# A Minibinder on the Edge Strands of a CpXC Domain

## The starting design and how it sat

The target was the CpXC domain-containing protein from *Dubosiella newyorkensis*; the chain used here may be only one domain of it. Every structure and every outcome below was computed by a prediction model, and none has been tested in the laboratory.

Target sequence: MKARMFEIECPSCHETFFLMRDTYYVKGMDPIAEERLLNGSYFMHRCRKCDTIFTIYHPLLFRSPKKFNLIMSKKKQIETLDENEKQFVVNDPKDFIRLFRILVYEADLNVVDRLEKYLSNHGERLVEFESFDQEQGLFWFYVDHRLMAVRTKE

The binder was a minibinder of 79 residues.

Starting binder sequence: MVTLRIRRLPNGDVIVTVRFGGHTVQLLFLDKVPFDDDFFRLVRSLIRVVIRSFLRRYARRRRRRDDFLEDDFFRFVFD

Backbone model:
Amino acid sequence: MKARMFEIECPSCHETFFLMRDTYYVKGMDPIAEERLLNGSYFMHRCRKCDTIFTIYHPLLFRSPKKFNLIMSKKKQIETLDENEKQFVVNDPKDFIRLFRILVYEADLNVVDRLEKYLSNHGERLVEFESFDQEQGLFWFYVDHRLMAVRTKE
Amino acid sequence: MVTLRIRRLPNGDVIVTVRFGGHTVQLLFLDKVPFDDDFFRLVRSLIRVVIRSFLRRYARRRRRRDDFLEDDFFRFVFD
Repeated sequence: MKARMFEIECPSCHETFFLMRDTYYVKGMDPIAEERLLNGSYFMHRCRKCDTIFTIYHPLLFRSPKKFNLIMSKKKQIETLDENEKQFVVNDPKDFIRLFRILVYEADLNVVDRLEKYLSNHGERLVEFESFDQEQGLFWFYVDHRLMAVRTKE
Repeated sequence: MVTLRIRRLPNGDVIVTVRFGGHTVQLLFLDKVPFDDDFFRLVRSLIRVVIRSFLRRYARRRRRRDDFLEDDFFRFVFD
């Protein structure tokens, strides 16, 4: 386990506090963390002093053996752990959650990109990819905070 | 108890609005699908799946609010 202590400052009231977080996960190791990644709450935190909800950043590696490594890092040079595992690197928590969902549900990234752009209607609507149902060919999105299913042909 | 409203949008896409138990969920079909027997058969087969999937996601979204509290209680003793 590569648990680390992180000092975090609330962006609203400037209160500082410490969080202990694992920085390395293997699929199946922590079902609670995986659920938080899927539901989008993993990087969200509520300040104890002022109740402001904000996003925290910390380095993170999520490994799915024989499938992928998803890495949160500000560094551009990341060593590959296994040449049979595709490496994805992001530097923003929102992008990590989005890509985590795409990879876990095994959705086609290009299709998700096209659907996100279509549903956003030139940026007029907030679109968040939620999941993909492979059996039924259904993509699930939040569009302006409401769930919508999209049926793809074939 | 389940009400369906089917509407073709100006761009040719089809929205099926599903109402049940005070909830509403929309199912979007792309590529200008025709309103034929195959389409209505597909909609009928998908409705139960869509309702179940919506309810699971609705419950998951509500649980998201409570996850913040658990982050606040990690204390580790050093030394």

Two binder elements formed most of the modelled interface. Strand 3, running into the loop at Leu30 and Asp31, lay beside the target strand that spans Leu147 to Arg151. Leu28 made backbone hydrogen bonds with the target's Ala149 and Arg151, while its side chain rested on Met148 and Val150. Helix 1 crossed the neighboring target strands: Leu46 and Val49 met Gln136, Val50 and Ser53 met Trp140, and Phe54 met Leu147. Farther along the helix, Arg57 formed a salt bridge with the target's Glu130.

Around this center, the binder's Asn11 and Asp13 hydrogen-bonded to the target's Tyr118. At the far end, the loop after helix 1 reached the target's Arg36, Asn39 and Arg46.

In each trial, one or two mutations were made to the working design, meaning the best version so far. A variant replaced it only if it ranked better.

## Trial 1: L42F and D67E

Leu42, on helix 1, lay against the target's Arg151. Asp67, in the loop after the helix, hydrogen-bonded to the target's Asn39. The mutations put a larger aromatic ring at the first position and a longer acid at the second.

Computed binding was essentially unchanged, so the working design stayed as it was. Phe42 still rested on Arg151, while Glu67 gave up Asn39 for contact with the target's Arg36. Both changes kept the general character of the side chain, which may be why little was gained or lost.

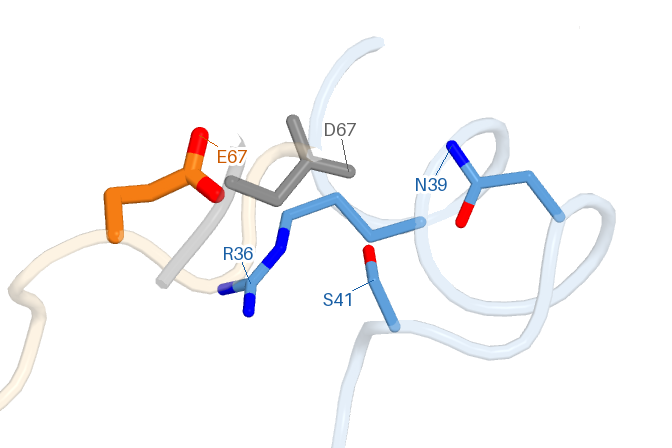
Close-up of D67E near the target's Arg36, Asn39 and Ser41, with the old side chain in gray, the new one in orange and the target's residues in blue. Only one of the repeated predictions is pictured each time, with dashes for its possible hydrogen bonds; some don't hold up in repeat predictions, and the text doesn't count them.

## Trial 2: V50I

Val50 sat on the helix 1 face that met the target, touching Trp140. Isoleucine kept the branched, hydrophobic shape and added one carbon.

The variant ranked level with the working design and was not carried forward. Ile50 touched Trp140 just as valine had. The extra carbon brought no new partner, which fits the flat result.

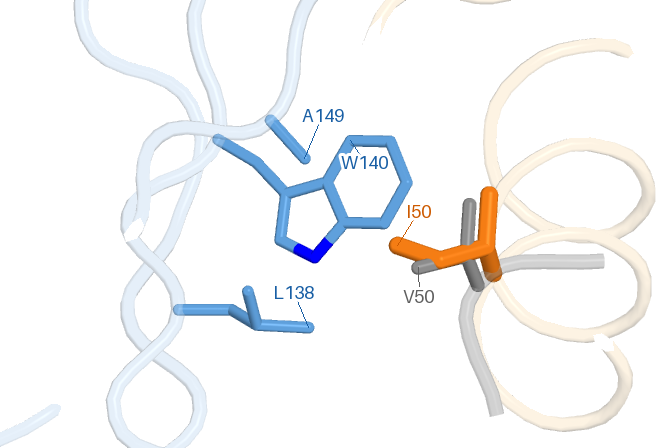
Close-up of V50I beside the target's Leu138, Trp140 and Ala149.

## Trial 3: R63E and D72G

Neither residue had a lasting contact with the target. Arg63 lay in the loop just past helix 1, and Asp72 in the stretch leading to strand 4. One mutation reversed a charge; the other removed a side chain altogether.

No meaningful difference in predicted affinity appeared, and the working design was retained. Glu63 and Gly72 were as detached from the target as their predecessors, so the interface had little to register.

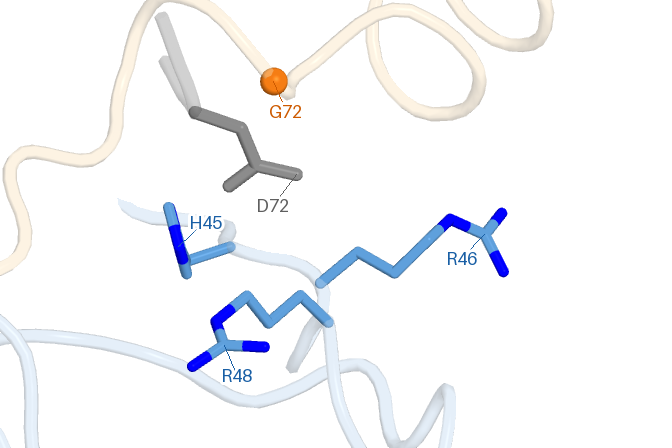
Close-up of D72G with the target's His45, Arg46 and Arg48.

## Trial 4: F78L

Phe78, near the end of strand 4, made no steady contact with the target. Leucine was smaller and no longer aromatic, but still hydrophobic.

Computed binding held steady, and phenylalanine stayed in the working design. Leu78 did not reach the target either. Small shifts occurred elsewhere, with Leu28 exchanging the target's Met148 for Tyr118, but they did not add up to a change in rank.

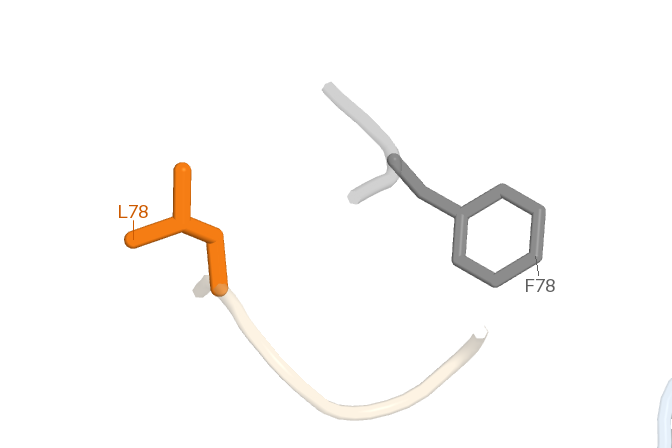
Close-up of F78L, with the old binder laid onto the new pose and no target residue close enough to be drawn.

## Trial 5: F54Q

Phe54, on helix 1, rested against the target's Leu147. Glutamine replaced its aromatic ring with a polar, uncharged side chain.

The variant ranked better and became the new working design. Gln54 itself kept only a slight contact with Leu147. Nearby, the binder's Val25 now touched Leu147, and Gln26 made a backbone hydrogen bond with it. Closer engagement by strand 3 may have offset the lost aromatic contact, though the contacts do not settle the matter.

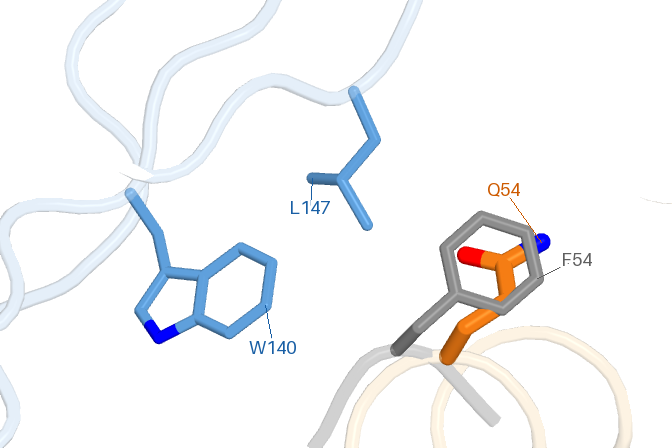
Close-up of F54Q near the target's Trp140 and Leu147.

## Trial 6: F76L

Phe76, on strand 4, lay against the target's Phe18, one aromatic ring meeting another. Leucine kept the hydrophobic character but not the ring.

This mutation is expected to reduce affinity, and it was set aside. Leu76 still touched Phe18, so the contact survived in name. The likely loss was the aromatic character and larger surface of phenylalanine.

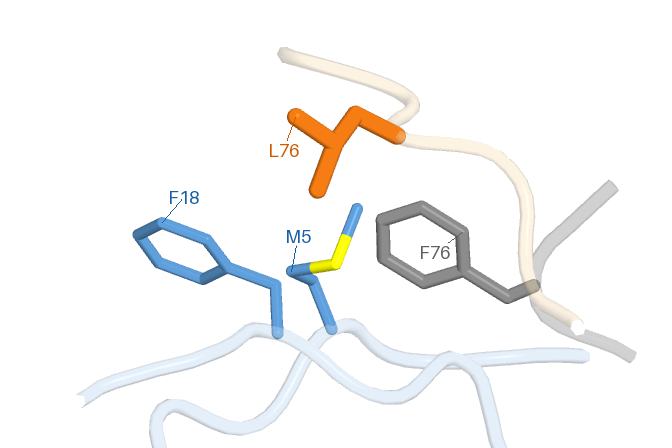
Close-up of F76L, with the old binder laid onto the new pose, near the target's Met5 and Phe18.

## Trial 7: L28V

Leu28 was central to strand 3. Its side chain covered the target's Met148 and Val150, and its backbone hydrogen-bonded with Ala149 and Arg151. Valine was one carbon shorter.

Computed binding went down, and leucine was kept. Val28 retained all of those contacts, but Asn11 lost its hydrogen bond to the target's Tyr118, and Gln26 its backbone bond with Leu147. The shorter side chain probably buried less hydrophobic surface.

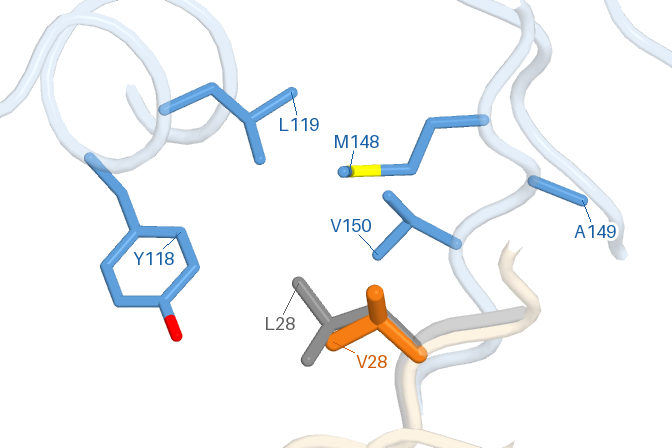
Close-up of L28V among the target's Tyr118, Leu119, Met148, Ala149 and Val150.

## Trial 8: L46H

Leu46, on helix 1, touched the target's Gln136 and Leu138. Histidine brought a polar ring to this hydrophobic position.

The variant ranked far worse and was rejected. His46 was hardly idle: it touched Leu138 and Arg151 and hydrogen-bonded to Arg151. That new bond evidently did not compensate in the prediction, perhaps because a polar ring suited the spot beside Leu138 less well than leucine.

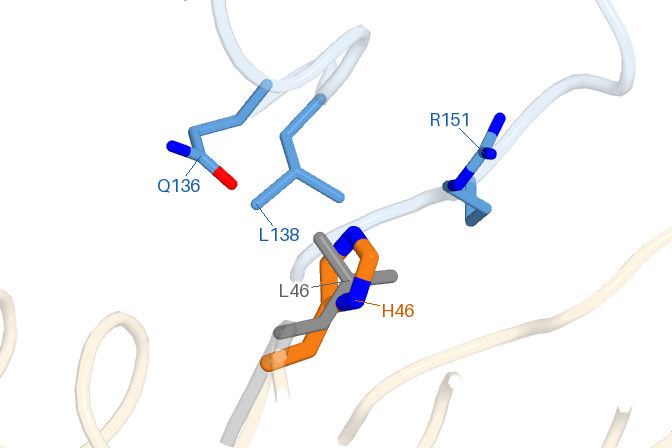
Close-up of L46H near the target's Gln136, Leu138 and Arg151.

## Trial 9: F73R

Phe73, in the loop before strand 4, just grazed the target's Arg48. Arginine exchanged its ring for a long, positively charged side chain.

The ranking hardly moved, and the working design kept phenylalanine. Arg73 had no steady contact with the target, and the neighboring Asp71 lost its salt bridge with the target's Arg36. With so little contact at position 73 to begin with, a neutral result is unsurprising.

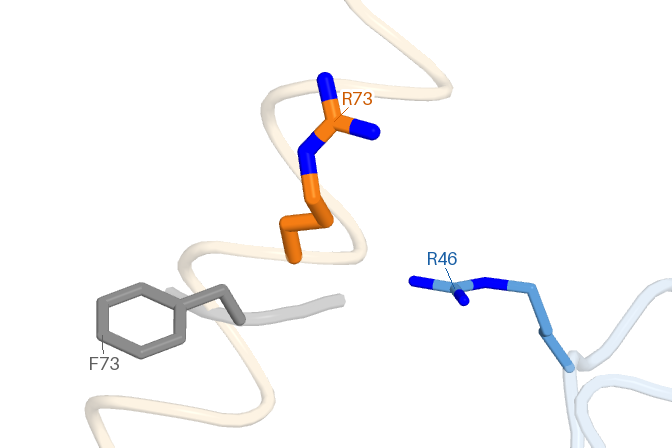
Close-up of F73R, with the old binder laid onto the new pose, near the target's Arg46.

## Trial 10: D71Q

Asp71, in the same loop, formed a salt bridge with the target's Arg36. Glutamine was longer and uncharged, so it could not maintain that pairing.

Even so, computed binding stayed about where it was, and aspartate remained. Gln71 had only light contact with the target's Ile32 and Arg36. The salt bridge, out at the edge of the interface, seems to have counted for little in the prediction.

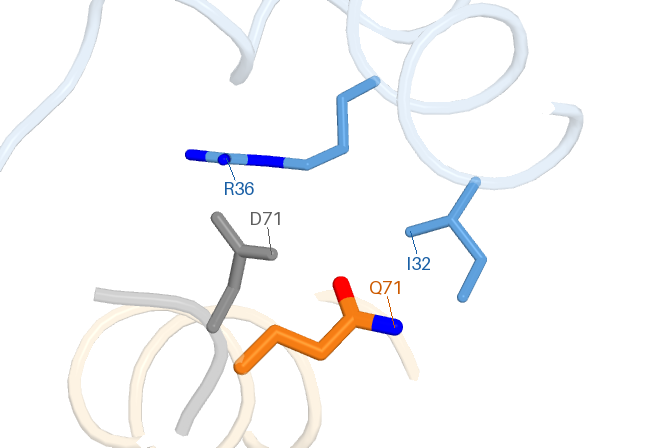
Close-up of D71Q near the target's Ile32 and Arg36.

## Trial 11: Q26M

Gln26, on strand 3, lay over the target's Met148 and made backbone hydrogen bonds with Leu147 and Ala149. Methionine offered a flexible hydrophobic side chain in place of a polar one.

The two versions ranked alike, and glutamine stayed. Met26 reproduced every one of those contacts, although the nearby Leu30 and Asp31 lost some of theirs. Removing the polar group alone apparently brought no benefit.

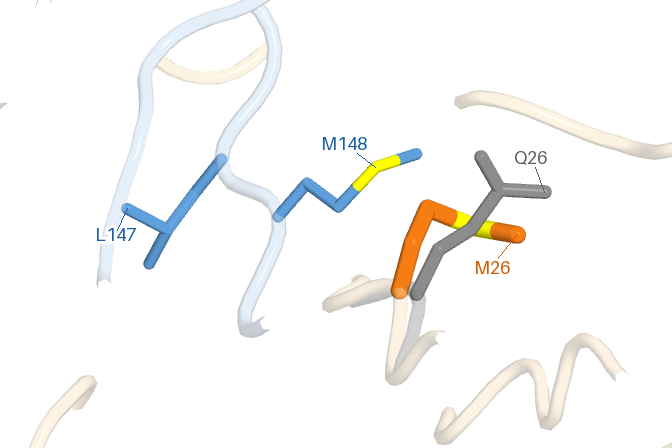
Close-up of Q26M beside the target's Leu147 and Met148.

## Trial 12: S45R and S53K

Both serines were on helix 1. Ser45 had no steady contact with the target, while Ser53 touched Trp140. Each mutation introduced a long, positively charged side chain.

Together they are expected to enhance affinity, and both entered the working design. Lys53 formed a salt bridge with the target's Glu130, hydrogen-bonded to Ser131, and lay along Trp140 and Leu147. Arg45 hydrogen-bonded to Gln136, despite sitting near the target's Arg151, which carries the same charge. The pairing of Lys53 with an acid is an appealing explanation, but the trial did not separate the two mutations.

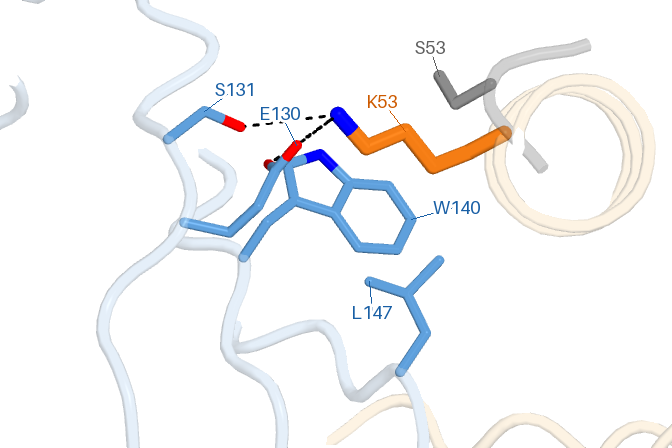
Close-up of S53K among the target's Glu130, Ser131, Trp140 and Leu147.

## Trial 13: L27R and K53R

Leu27, on strand 3, lay against the target's Ala149. Lys53 held the contacts with Glu130, Ser131, Trp140 and Leu147 just described. The first mutation put a charge in place of a hydrophobic side chain; the second kept the positive charge but changed the group carrying it.

Computed binding fell steeply, and neither mutation was kept. The model could not place this variant reliably, so its contacts cannot be read. Putting a charge where Leu27 had met Ala149 may have been costly, but the share owed to K53R is unknown.

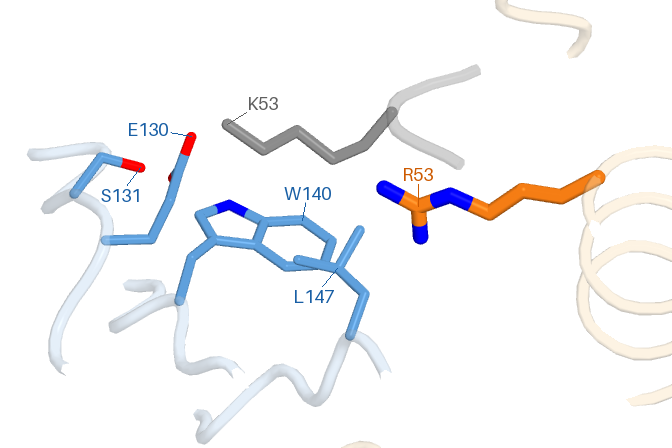
Close-up of K53R, with the variant laid onto the earlier design's pose, near the target's Glu130, Ser131, Trp140 and Leu147.

## Trial 14: L30Q and R45D

Leu30, in the loop after strand 3, covered the target's Val150. Arg45, on helix 1, hydrogen-bonded to Gln136 close to Arg151. The mutations made position 30 polar and reversed the charge at position 45.

The pair ranked worse, leaving the working design in place. Gln30 touched and hydrogen-bonded to the target's Thr152, and its backbone bonded with that of Arg151. Asp45 found no steady partner, not even the nearby arginine. Losing hydrophobic contact with Val150 may have hurt, though the two effects cannot be told apart.

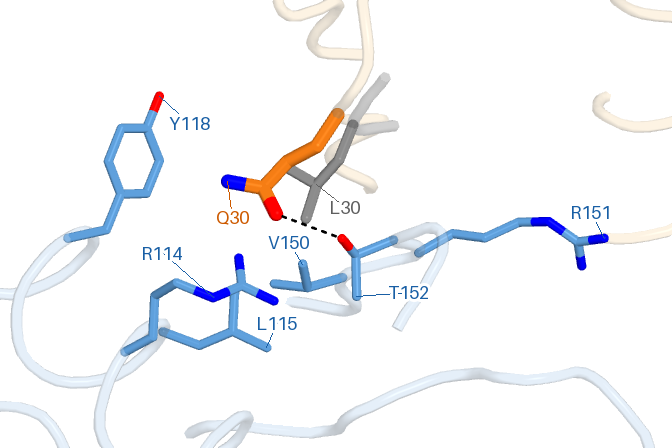
Close-up of L30Q near the target's Arg114, Leu115, Tyr118, Val150, Arg151 and Thr152.

## Trial 15: Q26P

Position 26 came up again. Gln26 still lay on the target's Met148 and shared a backbone hydrogen bond with Ala149. Proline was compact, and its ring restricted the backbone.

The mutation raised computed binding and was carried forward. Pro26 preserved both contacts, while Leu28 regained Met148, Val49 reached Leu138, and Gln54 settled on Leu147. Since methionine had made no difference here, proline's rigidity is a likelier explanation than the loss of polarity.

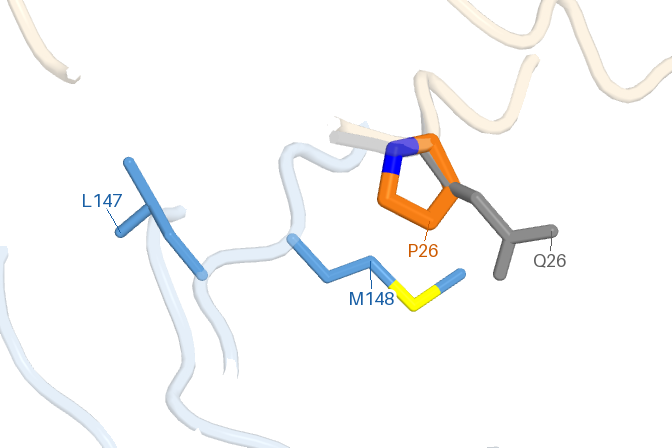
Close-up of Q26P beside the target's Leu147 and Met148.

## Trial 16: L9F and L46G

Leu9, on strand 1, had only a marginal contact with the target's Tyr118. Leu46 lay against Leu138 and Arg151. The mutations enlarged the first side chain and removed the second.

The variant ranked far worse and was dropped. The binder shifted on the target, and neither Phe9 nor Gly46 had a steady contact there. The hydrophobic side chain missing at position 46 is a plausible cause, but L9F may have contributed.

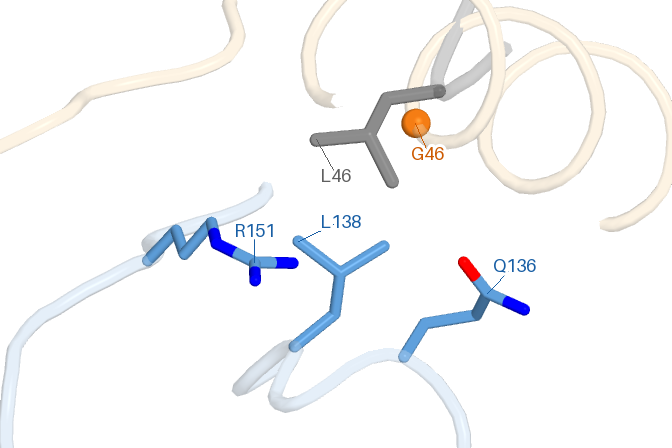
Close-up of L46G near the target's Gln136, Leu138 and Arg151.

## Trial 17: Y58V

Tyr58 was on helix 1 but had no steady contact with the target. Valine was smaller and lacked both the ring and the hydroxyl group.

Predicted affinity was practically unaltered, so tyrosine remained. Val58 did not touch the target either. The one recorded change, Asp31 losing contact with the target's Lys153, made no visible difference to the ranking.

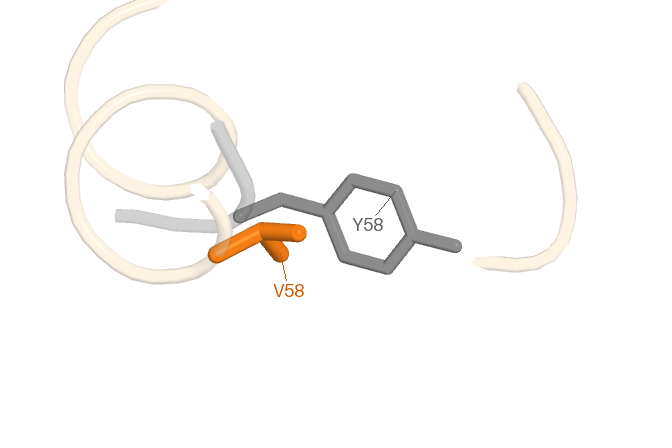
Close-up of Y58V, with no target residue close enough to be drawn.

## Trial 18: K53A and R57Q

Lys53 still paired with the target's Glu130, hydrogen-bonded to Ser131, and touched Trp140 and Leu147. One helical turn on, Arg57 hydrogen-bonded to Tyr142 and to the backbone of His145. Both mutations removed a positive charge.

Computed binding went down, and both original residues were kept. Ala53 touched only Trp140. Gln57 hydrogen-bonded to Glu130 and Tyr142 and reached Leu147, but lost His145. Fewer positive charges near Glu130 would fit the decline, although the two mutations were not tested separately.

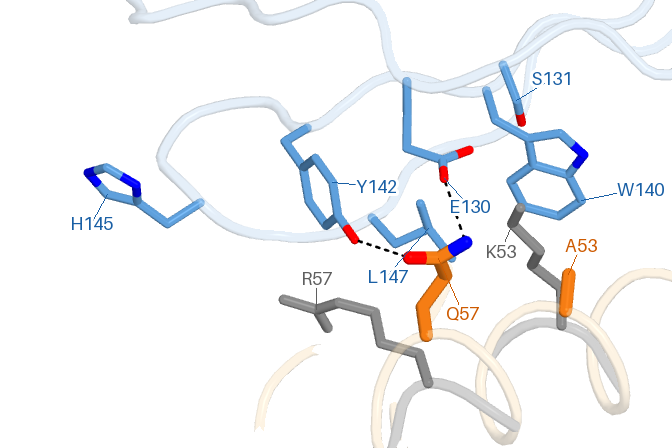
Close-up of R57Q and K53A among the target's Glu130, Ser131, Trp140, Tyr142, His145 and Leu147.

## The final design

The best design overall was the one reached with Q26P. It carried four mutations from the start: Q26P, S45R, S53K and F54Q. It ranked far better than the starting design, and its modelled interface was a confident one.

Final binder sequence: MVTLRIRRLPNGDVIVTVRFGGHTVPLLFLDKVPFDDDFFRLVRRLIRVVIRKQLRRYARRRRRRDDFLEDDFFRFVFD

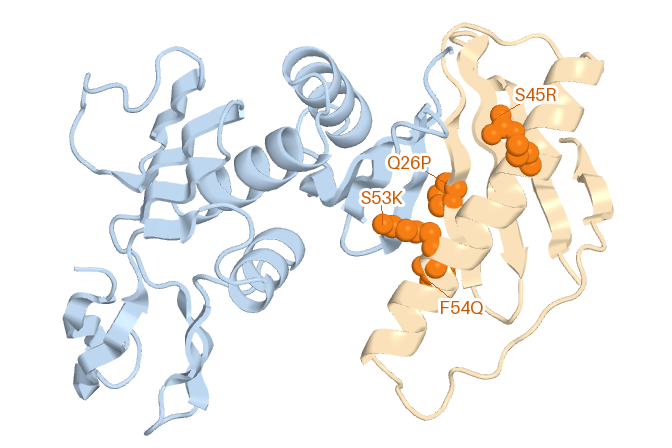
The whole final complex, with the target in pale blue, the binder in pale orange, and the side chains that differ from the start shown as orange spheres.

## What this target wants from a binder

The predictions favor a binder that lays a strand beside the target's Leu147 to Arg151 and a helix across Glu130 to Tyr142.

On the strand, they favor leucine at position 28, where even valine ranked worse. Proline suited position 26, while glutamine and methionine ranked alike. Hydrophobic side chains also look preferable at positions 27 and 30, beside the target's Ala149 and Val150, but the polar or charged replacements there were tested only alongside other mutations.

On the helix, position 46 appears to need a hydrophobic side chain against Leu138: histidine alone was very costly, and glycine, tested with a second change, did no better. Position 53 seems to suit lysine, which can pair with Glu130 and still touch Trp140, and Arg57 appears to support it. Both readings rest on paired mutations, as does the case for arginine at position 45. Glutamine outranked phenylalanine at position 54, so more aromatic surface is not always favored. At the edge, Phe76 was preferred to leucine against the target's Phe18.

Elsewhere the predictions were tolerant. Changes at positions 63, 67, 71, 72 and 73, in the loop beyond the helix, made little difference, even when a salt bridge was lost. What they advise against is weakening the hydrophobic contacts at the center, or removing the positive charges facing Glu130, in exchange for isolated new hydrogen bonds.